The target is a putative pre-16S rRNA nuclease from Gemmataceae.

Target sequence: MTLPARGRLLGIDPGTVRIGLAVCDPDRIIASPHGTYERRSPDADAAFFRQLMKAEQIVGFVVGLPISLNDTEGPKAKESREFAMWLTAETGLPVAFSDERFTSSYAEDSLIAAGVRRDKRKGKRDRIAAQFILQAFLDVK

Starting antibody Fv, with heavy and light chains each numbered sequentially: VH: EVQLVESGGGLVQPGGSLRLSCAASGFDIDDYSIHWVRKAPGKGLEWVARIYPSTGVTRYADSVKGRFTISADTSKNTAYLQMNSLRAEDTAVYYCSRANEQLLFAFDYWGQGTLVTVSS VL: DIQMTQSPSSLSASVGDRVTITCRASQDIKIELAWYQEKPGKAPKLLIYSATSLQSGVPSRFSGSRSGTDFTLTISSLQPEDFATYYCQQTYSEPLTFGQGTKVEIK

Here is the predicted structure of the unmutated complex.
Amino acid sequence: MTLPARGRLLGIDPGTVRIGLAVCDPDRIIASPHGTYERRSPDADAAFFRQLMKAEQIVGFVVGLPISLNDTEGPKAKESREFAMWLTAETGLPVAFSDERFTSSYAEDSLIAAGVRRDKRKGKRDRIAAQFILQAFLDVK
Amino acid sequence: EVQLVESGGGLVQPGGSLRLSCAASGFDIDDYSIHWVRKAPGKGLEWVARIYPSTGVTRYADSVKGRFTISADTSKNTAYLQMNSLRAEDTAVYYCSRANEQLLFAFDYWGQGTLVTVSS
Amino acid sequence: DIQMTQSPSSLSASVGDRVTITCRASQDIKIELAWYQEKPGKAPKLLIYSATSLQSGVPSRFSGSRSGTDFTLTISSLQPEDFATYYCQQTYSEPLTFGQGTKVEIK
């Protein structure tokens, strides 16, 4: 399955506990942070993504793919690919991958540069990392 | 503490306009969707409209589509419902609420409501 | 649009009674149903989300269950503060829709 040429994408920073989320405009120019979702049961997680995709008019997903610096895929990349397969099965929407190396560090640095306090940065970092993942994807295409 | 406070209700003639406000405190409206729900006299709850302030994406019930406009000002942490071409059947208490995505979009906090009366 | 049919419209009960309210969806909505309590002059209060999950701060005498498109709110031992109107709401698709309400009155 390939991404449609137009329409909103949901950028995903997949974590084992928390998932960062970002959304882009329909013309795929600018990614914006959306929020953070804490994983629960598979059924609740599936319902969350089905509702969000309808509510935000999402036509596809961009999932972060952690690749080692020597361009090999480790256990975390395998987990991301399994998440993507599950997401397509539950939503019927296509998933593309984006390199997520150092996105959490970039998100933290961006918040520090903007003067966001340390206690507030934890709540924002996941969605900012998802924003970087999505924006990097948009900038290549 | 999470709070939502509605204001702007009142008496208006048919065909008139009102603007409702929903001032949020204790949370950032950018992190949620904000909804308007109304309760007409002698009737149950009816969903009216919602916005995702972070993206500006909106949806409306068919009964208000084209007459009502939901908006948000994130710098004021406030959502608005502009109601135009009001009709008698729009008479209701109007609540704002937030949908909590973590609770599968259930409305976990509601305001106290503001009364809109549309009458000659 | 998804219709939510709630029954009964009203009921009379005594403190200590077990109370059951049902809500039927016009189509499959999975687990995407919430229950609210409304008291006169007060905003609705969330009781149950995801059909069966108890909201924080809600007493354990409240519970929700699902069988297909039939959903049930149960109050195991009615307390004086539980006399109110109860609404179910589907969160599955927009337009979001509510049941017509069930008024629980003191006998």
């Amino acid at each position: 399955m390939t991404l449609p040429a137009r329409g909103r994408l949901l950028g995903i920073d997949p974590g084992t506990v928390r998932i960062g989320l970002a959304v882009c405009d329909p013309d795929r120019i600018i990614a914006s942070p959306h929020g953070t979702y804490e994983r629960r049961s598979p059924d609740a997680d599936a319902a969350f993504f089905r509702q969000l995709m309808k509510a935000e008019q999402i036509v596809g997903f961009v999932v972060g793919l952690p690749i080692s610096l020597n361009d090999t895929e480790g256990p975390k990349a395998k987990e991301s690919r399994e998440f993507a397969m599950w997401l397509t099965a539950e939503t019927g929407l296509p998933v593309a991958f984006s390199d997520e190396r150092f996105t959490s560090s970039y998100a933290e640095d961006s918040l520090i540069a903007a003067g966001v306090r340390r206690d507030k940065r934890k709540g924002k970092r996941d969605r900012i990392a998802a924003q970087f993942i999505l924006q990097a994807f948009l900038d290549v295409k | 503490e999470v709070q939502l406070v509605e204001s702007g209700g009142g008496l208006v003639q048919p065909g008139g306009s009102l603007r409702l406000s929903c001032a949020a405190s204790g949370f950032d409206i950018d992190d949620y969707s904000i909804h308007w729900v109304r309760k007409a006299p002698g009737k149950g709850l009816e969903w009216v409209a919602r916005i995702y302030p972070s993206t500006g994406v909106t949806r409306y019930a068919d009964s208000v589509k084209g007459r009502f406009t939901i908006s948000a000002d994130t710098s004021k942490n406030t959502a608005y419902l502009q109601m135009n071409s009001l009709r008698a059947e729009d008479t209701a208490v109007y609540y704002c609420s937030r949908a909590n995505e973590q609770l599968l979009f259930a409305f976990d906090y509601w305001g106290q409501g503001t009364l809109v009366t549309v009458s000659s | 649009d998804i219709q939510m049919t709630q029954s009964p419209s009203s009921l009379s009960a005594s403190v200590g009674d077990r109370v059951t309210i049902t809500c039927r969806a016009s189509q499959d909505i999975k687990i995407e149903l919430a229950w609210y309590q409304e008291k006169p002059g007060k905003a609705p209060k969330l009781l149950i989300y995801s059909a069966t999950s108890l909201q924080s701060g809600v007493p354990s005498r409240f519970s929700g269950s699902r069988s297909g498109t039939d959903f049930t709110l149960t109050i195991s031992s009615l307390q004086p503060e539980d006399f109110a109107t109860y609404y179910c709401q589907q969160t599955y698709s927009e337009p979001l829709t509510f049941g017509q309400g069930t008024k629980v009155e003191i006998k």

All structures here are computed, and their implications for binding are estimates that no experiment has checked.

Heavy F105, in CDR-H3, rests against the target's helical residues F48, Q51 and L52. What does F105E do?

Result: The mutant is a poorer predicted binder. Of those partners, glutamate keeps only Q51. A charge is probably costly beside this largely hydrophobic patch.

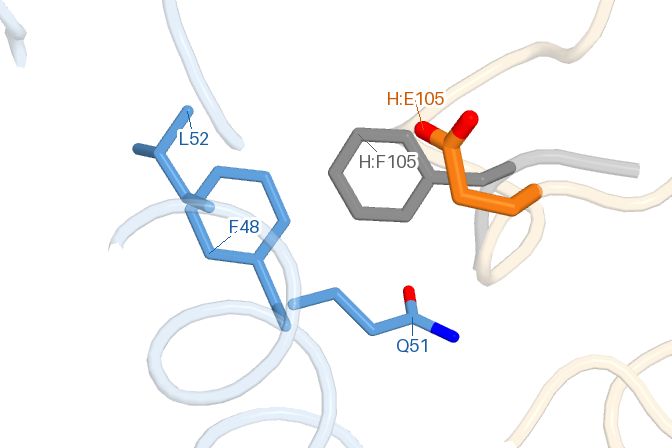
Heavy F105E near target F48, Q51 and L52, with the old side chain gray, the new one orange and target residues blue. Throughout, dashed lines are the polar contacts of just the one model drawn; the text goes by what most predictions agree on, which may be fewer bonds.

In CDR-H2, heavy Y52 lies against target H34, A55 and E56, while heavy V57 only grazes R8, A55 and E56. How does Y52R/V57T fare?

Result: The predicted effect is positive, and this becomes the incumbent. Heavy R52 touches target A55 and forms a salt bridge with E56, while heavy T57 meets Q57. More polar partners may suit the acidic E56, though neither mutation can be credited alone.

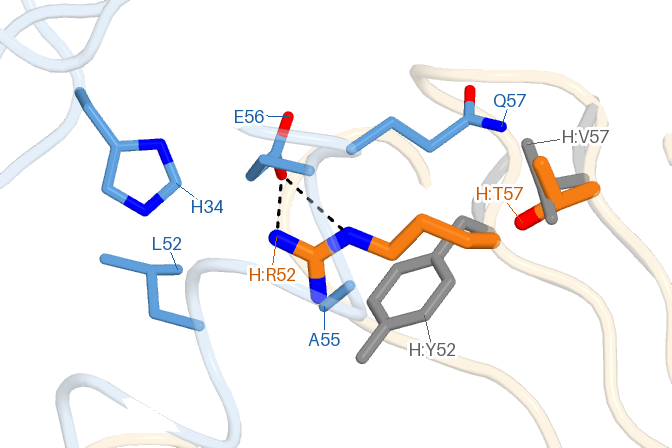
Heavy Y52R/V57T near target H34, A55, E56 and Q57, with the old binder laid onto the new pose.

Heavy Q102 lies along target strand residues Y37 and E38, hydrogen-bonding to the E38 backbone, and heavy L104 covers helical A44, A47 and F48. What follows from Q102F/L104S?

Result: This is a far poorer predicted binder. Phenylalanine contacts target T36, Y37 and F48 but cannot make the hydrogen bond, and serine merely brushes R40. Losing the polar anchor, the hydrophobic cover or both could be responsible.

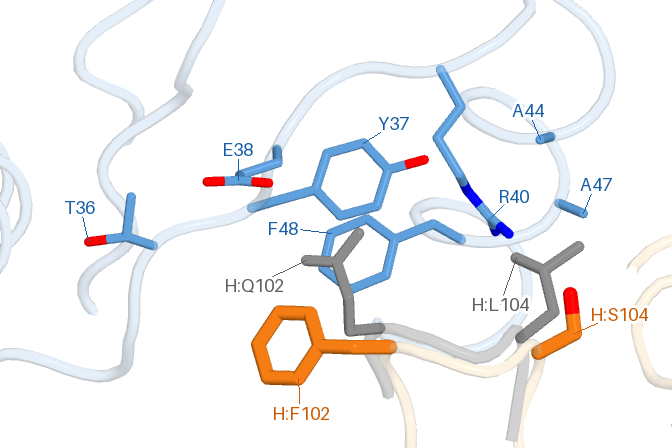
Heavy Q102F/L104S near target Y37, E38, A44, A47 and F48.

Beside heavy L104 on that helix, light I31 of CDR-L1 touches target D43 and A44. What about heavy L104M/light I31G?

Result: The predicted effect is negative. Methionine keeps target A44 and A47 but loses F48, and glycine makes no lasting contact. The pose shifts, and heavy R52 loses its salt bridge. Thinner packing against the helix may be the cause, with each mutation's share unknown.

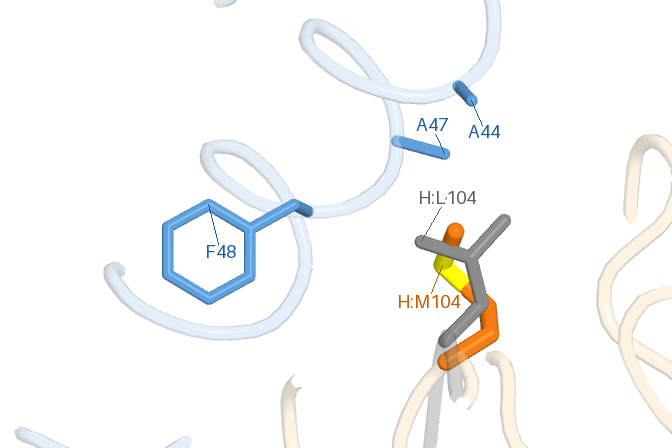
Heavy L104M near target A44, A47 and F48.

Heavy S54 hydrogen-bonds to target E56, and the backbone of light Y92, in CDR-L3, bonds to target Q51. Where does heavy S54H/light Y92L leave us?

Result: We get a much poorer predicted binder. Leucine preserves the backbone bond, whereas histidine loses the bond to target E56 and only skims it and V23. Histidine may fit badly there, but removing the tyrosine ring could also matter.

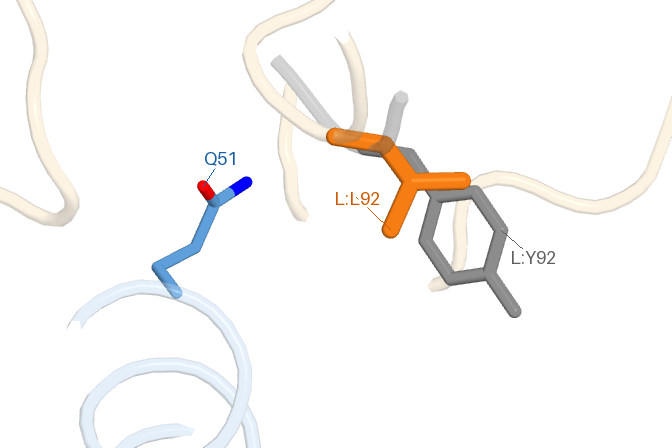
Light Y92L near target Q51.

Heavy E101, in CDR-H3, hydrogen-bonds to target H34 and nestles against H34 and F48. How does E101W compare?

Result: It is a poorer predicted binder than the incumbent. Tryptophan spreads over target L21, H34, G35, F48 and L52, but the H34 hydrogen bond disappears, as does the bond from heavy S54 to E56. Broader contact apparently fails to repay the lost polar interactions.

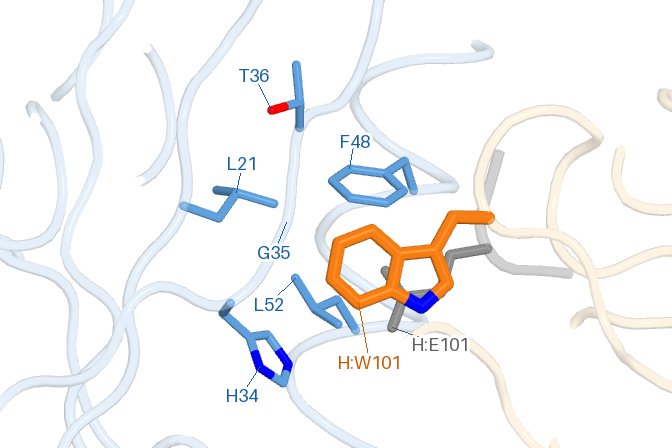
Heavy E101W near target L21, H34, G35, F48 and L52.

Light L96, in CDR-L3, has no consistent contact with the target. What happens with L96F?

Result: The mutant is a better predicted binder and takes over as incumbent. The larger ring reaches target Q51, perhaps filling spare space. Heavy R52 trades its E56 salt bridge for a hydrogen bond to the H34 backbone, heavy R50 bonds to the A55 backbone, and heavy D31 pairs with R127, so the benefit may be partly indirect.

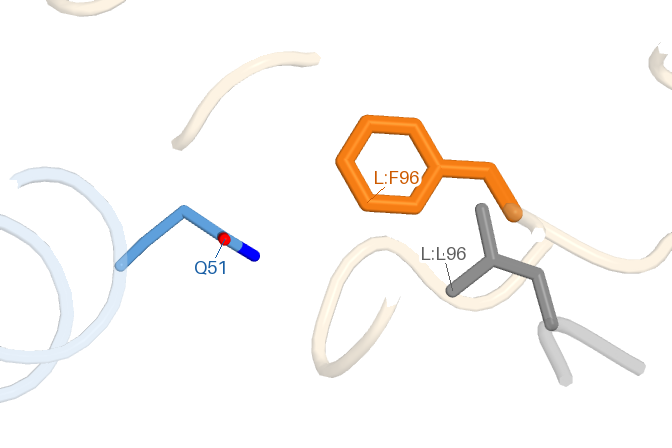
Light L96F near target Q51.

Light I31 still sits against target D43 and A44. What does I31M do on its own?

Result: Its predicted effect is negative. Methionine finds no stable contact, and heavy L104 also loses target A44. The stiffer, branched isoleucine probably fits this end of the helix better.

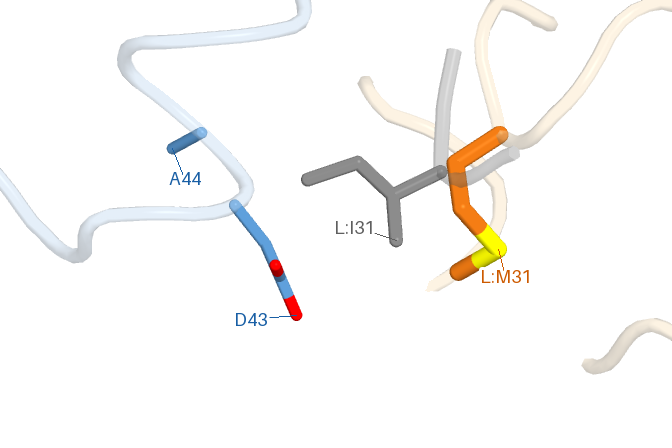
Light I31M near target D43 and A44.

Heavy E101 holds target H34 and touches F48, while heavy F105 now contacts Q51 and L52. What comes of E101I/F105L?

Result: The predicted effect is strongly negative. The complex cannot be modelled with confidence, so no new contacts can be described. Isoleucine could not supply glutamate's hydrogen bond, but this round cannot separate the two mutations.

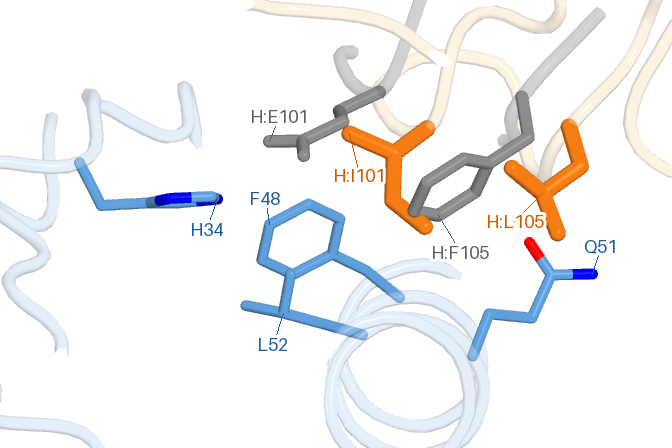
Heavy E101I/F105L with target H34, F48, Q51 and L52.

In the incumbent, heavy T57 hydrogen-bonds to target E56. How does T57H fare?

Result: Histidine makes this a poorer predicted binder. It leans on target Q57 instead, and neighboring heavy T55 also loses its bond to E56. The ring may be the wrong shape for this part of CDR-H2.

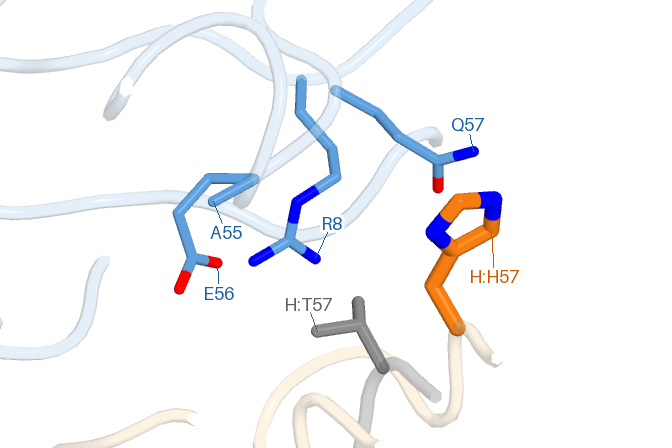
Heavy T57H near target E56 and Q57.

Heavy R50, in CDR-H2, donates a hydrogen bond to the backbone of target A55. What is the effect of R50K?

Result: Predicted binding is essentially unchanged, and the incumbent stays. Lysine hardly reaches target A55, while heavy Q102 and light S50 gain bonds to target R40. The A55 bond seems dispensable, at least when a flexible, positive side chain remains.

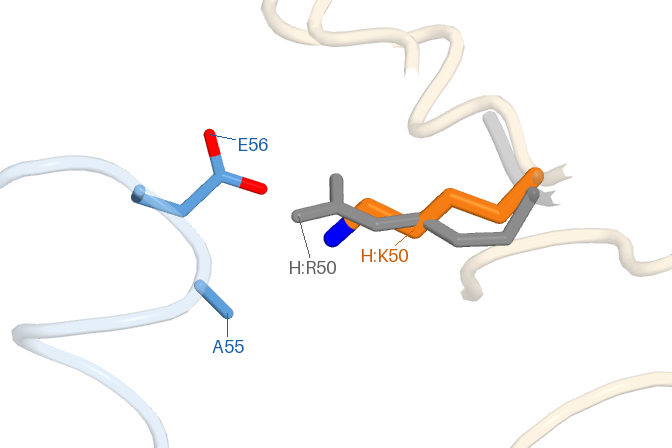
Heavy R50K near target A55 and E56.

Take the same arginine and its bond to target A55. What about heavy R50Y?

Result: Here the predicted effect is negative, and large. Tyrosine also makes little contact with target A55, but now heavy T55 loses its E56 bond and light F96 leaves Q51. Since lysine is tolerated, the missing charge or the rigid ring is a likelier cause than the lost A55 bond.

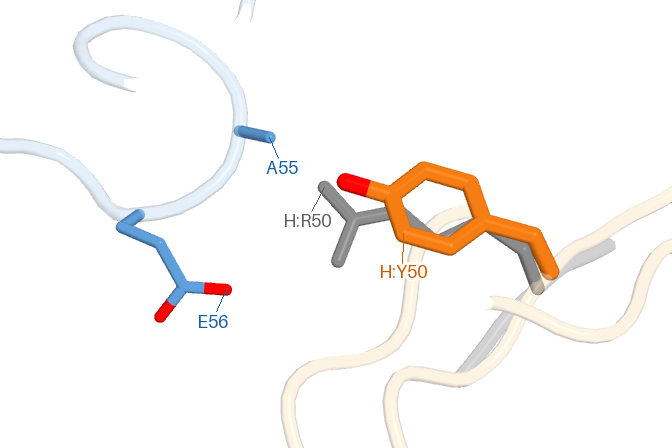
Heavy R50Y near target A55 and E56.

Heavy T55 both touches and hydrogen-bonds to target E56. What does T55A change?

Result: The predicted effect is about neutral, so the incumbent remains. Alanine only grazes target R8 and E56. The hydroxyl may be expendable because heavy T57 can also bond to E56.

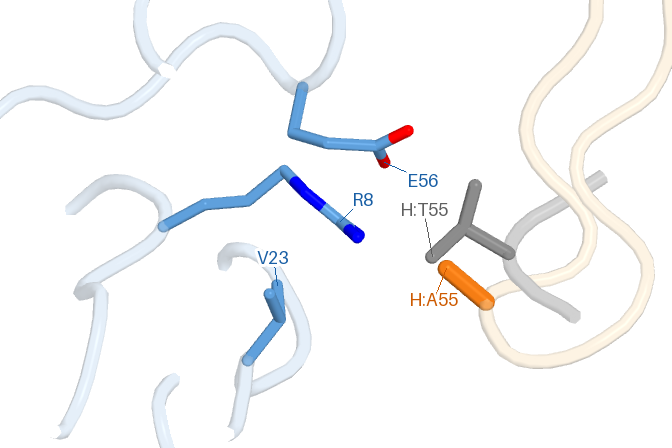
Heavy T55A near target R8, V23 and E56.

Heavy F105 still lies against target Q51 and L52. What happens with F105L alone?

Result: This is a better predicted binder, and the new incumbent. Leucine touches only target Q51, and light F96 loses that contact, but the backbones of heavy Q102 and L104 gain hydrogen bonds to R40 and Q51, respectively. A smaller side chain that is uncharged, unlike glutamate, may let CDR-H3 settle more favorably. This also points to E101I, alone or in combination, as the liability in the earlier pair.

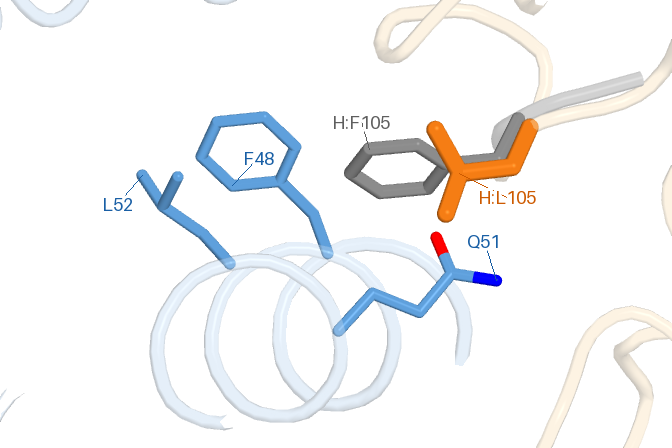
Heavy F105L near target F48, Q51 and L52.

Heavy T57 now rests against target E56 as well as bonding to it. How does T57I compare?

Result: Predicted binding stays about level, and the mutation is not kept. Isoleucine contacts target E56 and Q57 without the hydrogen bond. Given the histidine outcome, a compact, branched shape may matter more here than a hydroxyl.

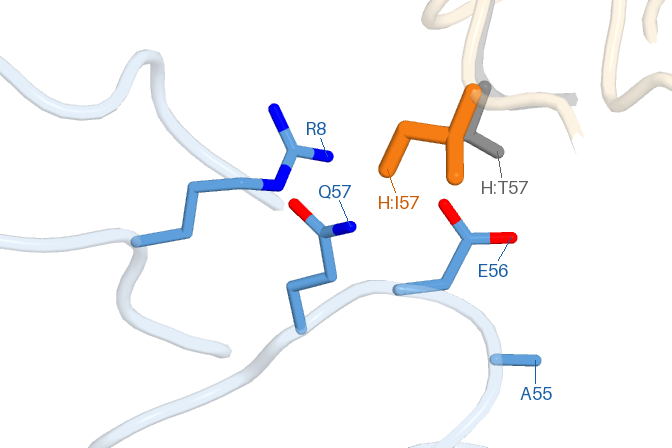
Heavy T57I near target E56 and Q57.

The best design overall carries heavy Y52R/V57T/F105L and light L96F. It is a far better predicted binder than the starting antibody, and its interface is modelled with confidence.

Final sequence: VH: EVQLVESGGGLVQPGGSLRLSCAASGFDIDDYSIHWVRKAPGKGLEWVARIRPSTGTTRYADSVKGRFTISADTSKNTAYLQMNSLRAEDTAVYYCSRANEQLLLAFDYWGQGTLVTVSS VL: DIQMTQSPSSLSASVGDRVTITCRASQDIKIELAWYQEKPGKAPKLLIYSATSLQSGVPSRFSGSRSGTDFTLTISSLQPEDFATYYCQQTYSEPFTFGQGTKVEIK

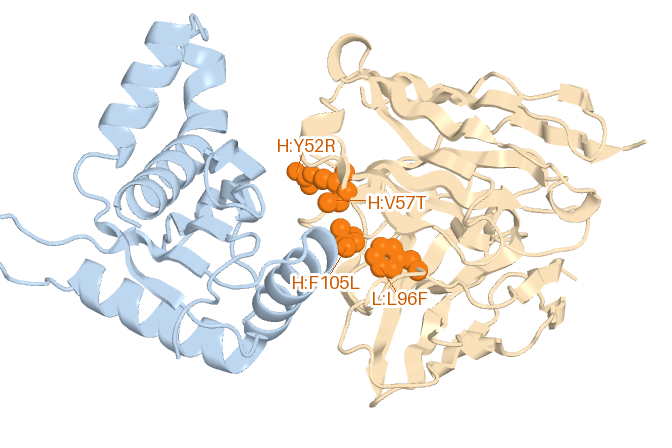
The final complex, with the target pale blue, the binder pale orange and side chains that differ from the start as orange spheres.

What does this target want from a binder? Along its helix from D43 to Q51, the predictions favor hydrophobic side chains: isoleucine at light 31, leucine at heavy 105, phenylalanine at light 96 and probably leucine at heavy 104, which is changed only in pairs. Light E32, never varied, adds a salt bridge to target R50. On the target's strands, they favor polar partners, with heavy E101 bonding to H34 and, less certainly, heavy Q102 to the E38 backbone.

Around target A55 and E56, the models prefer arginine or lysine at heavy 50 and arginine at heavy 52 together with threonine or isoleucine at heavy 57, while heavy 55 tolerates alanine. They disfavor rings at heavy 50, 57 and 101, glutamate at heavy 105 and methionine at light 31, and they give no assurance that touching more of the target will help.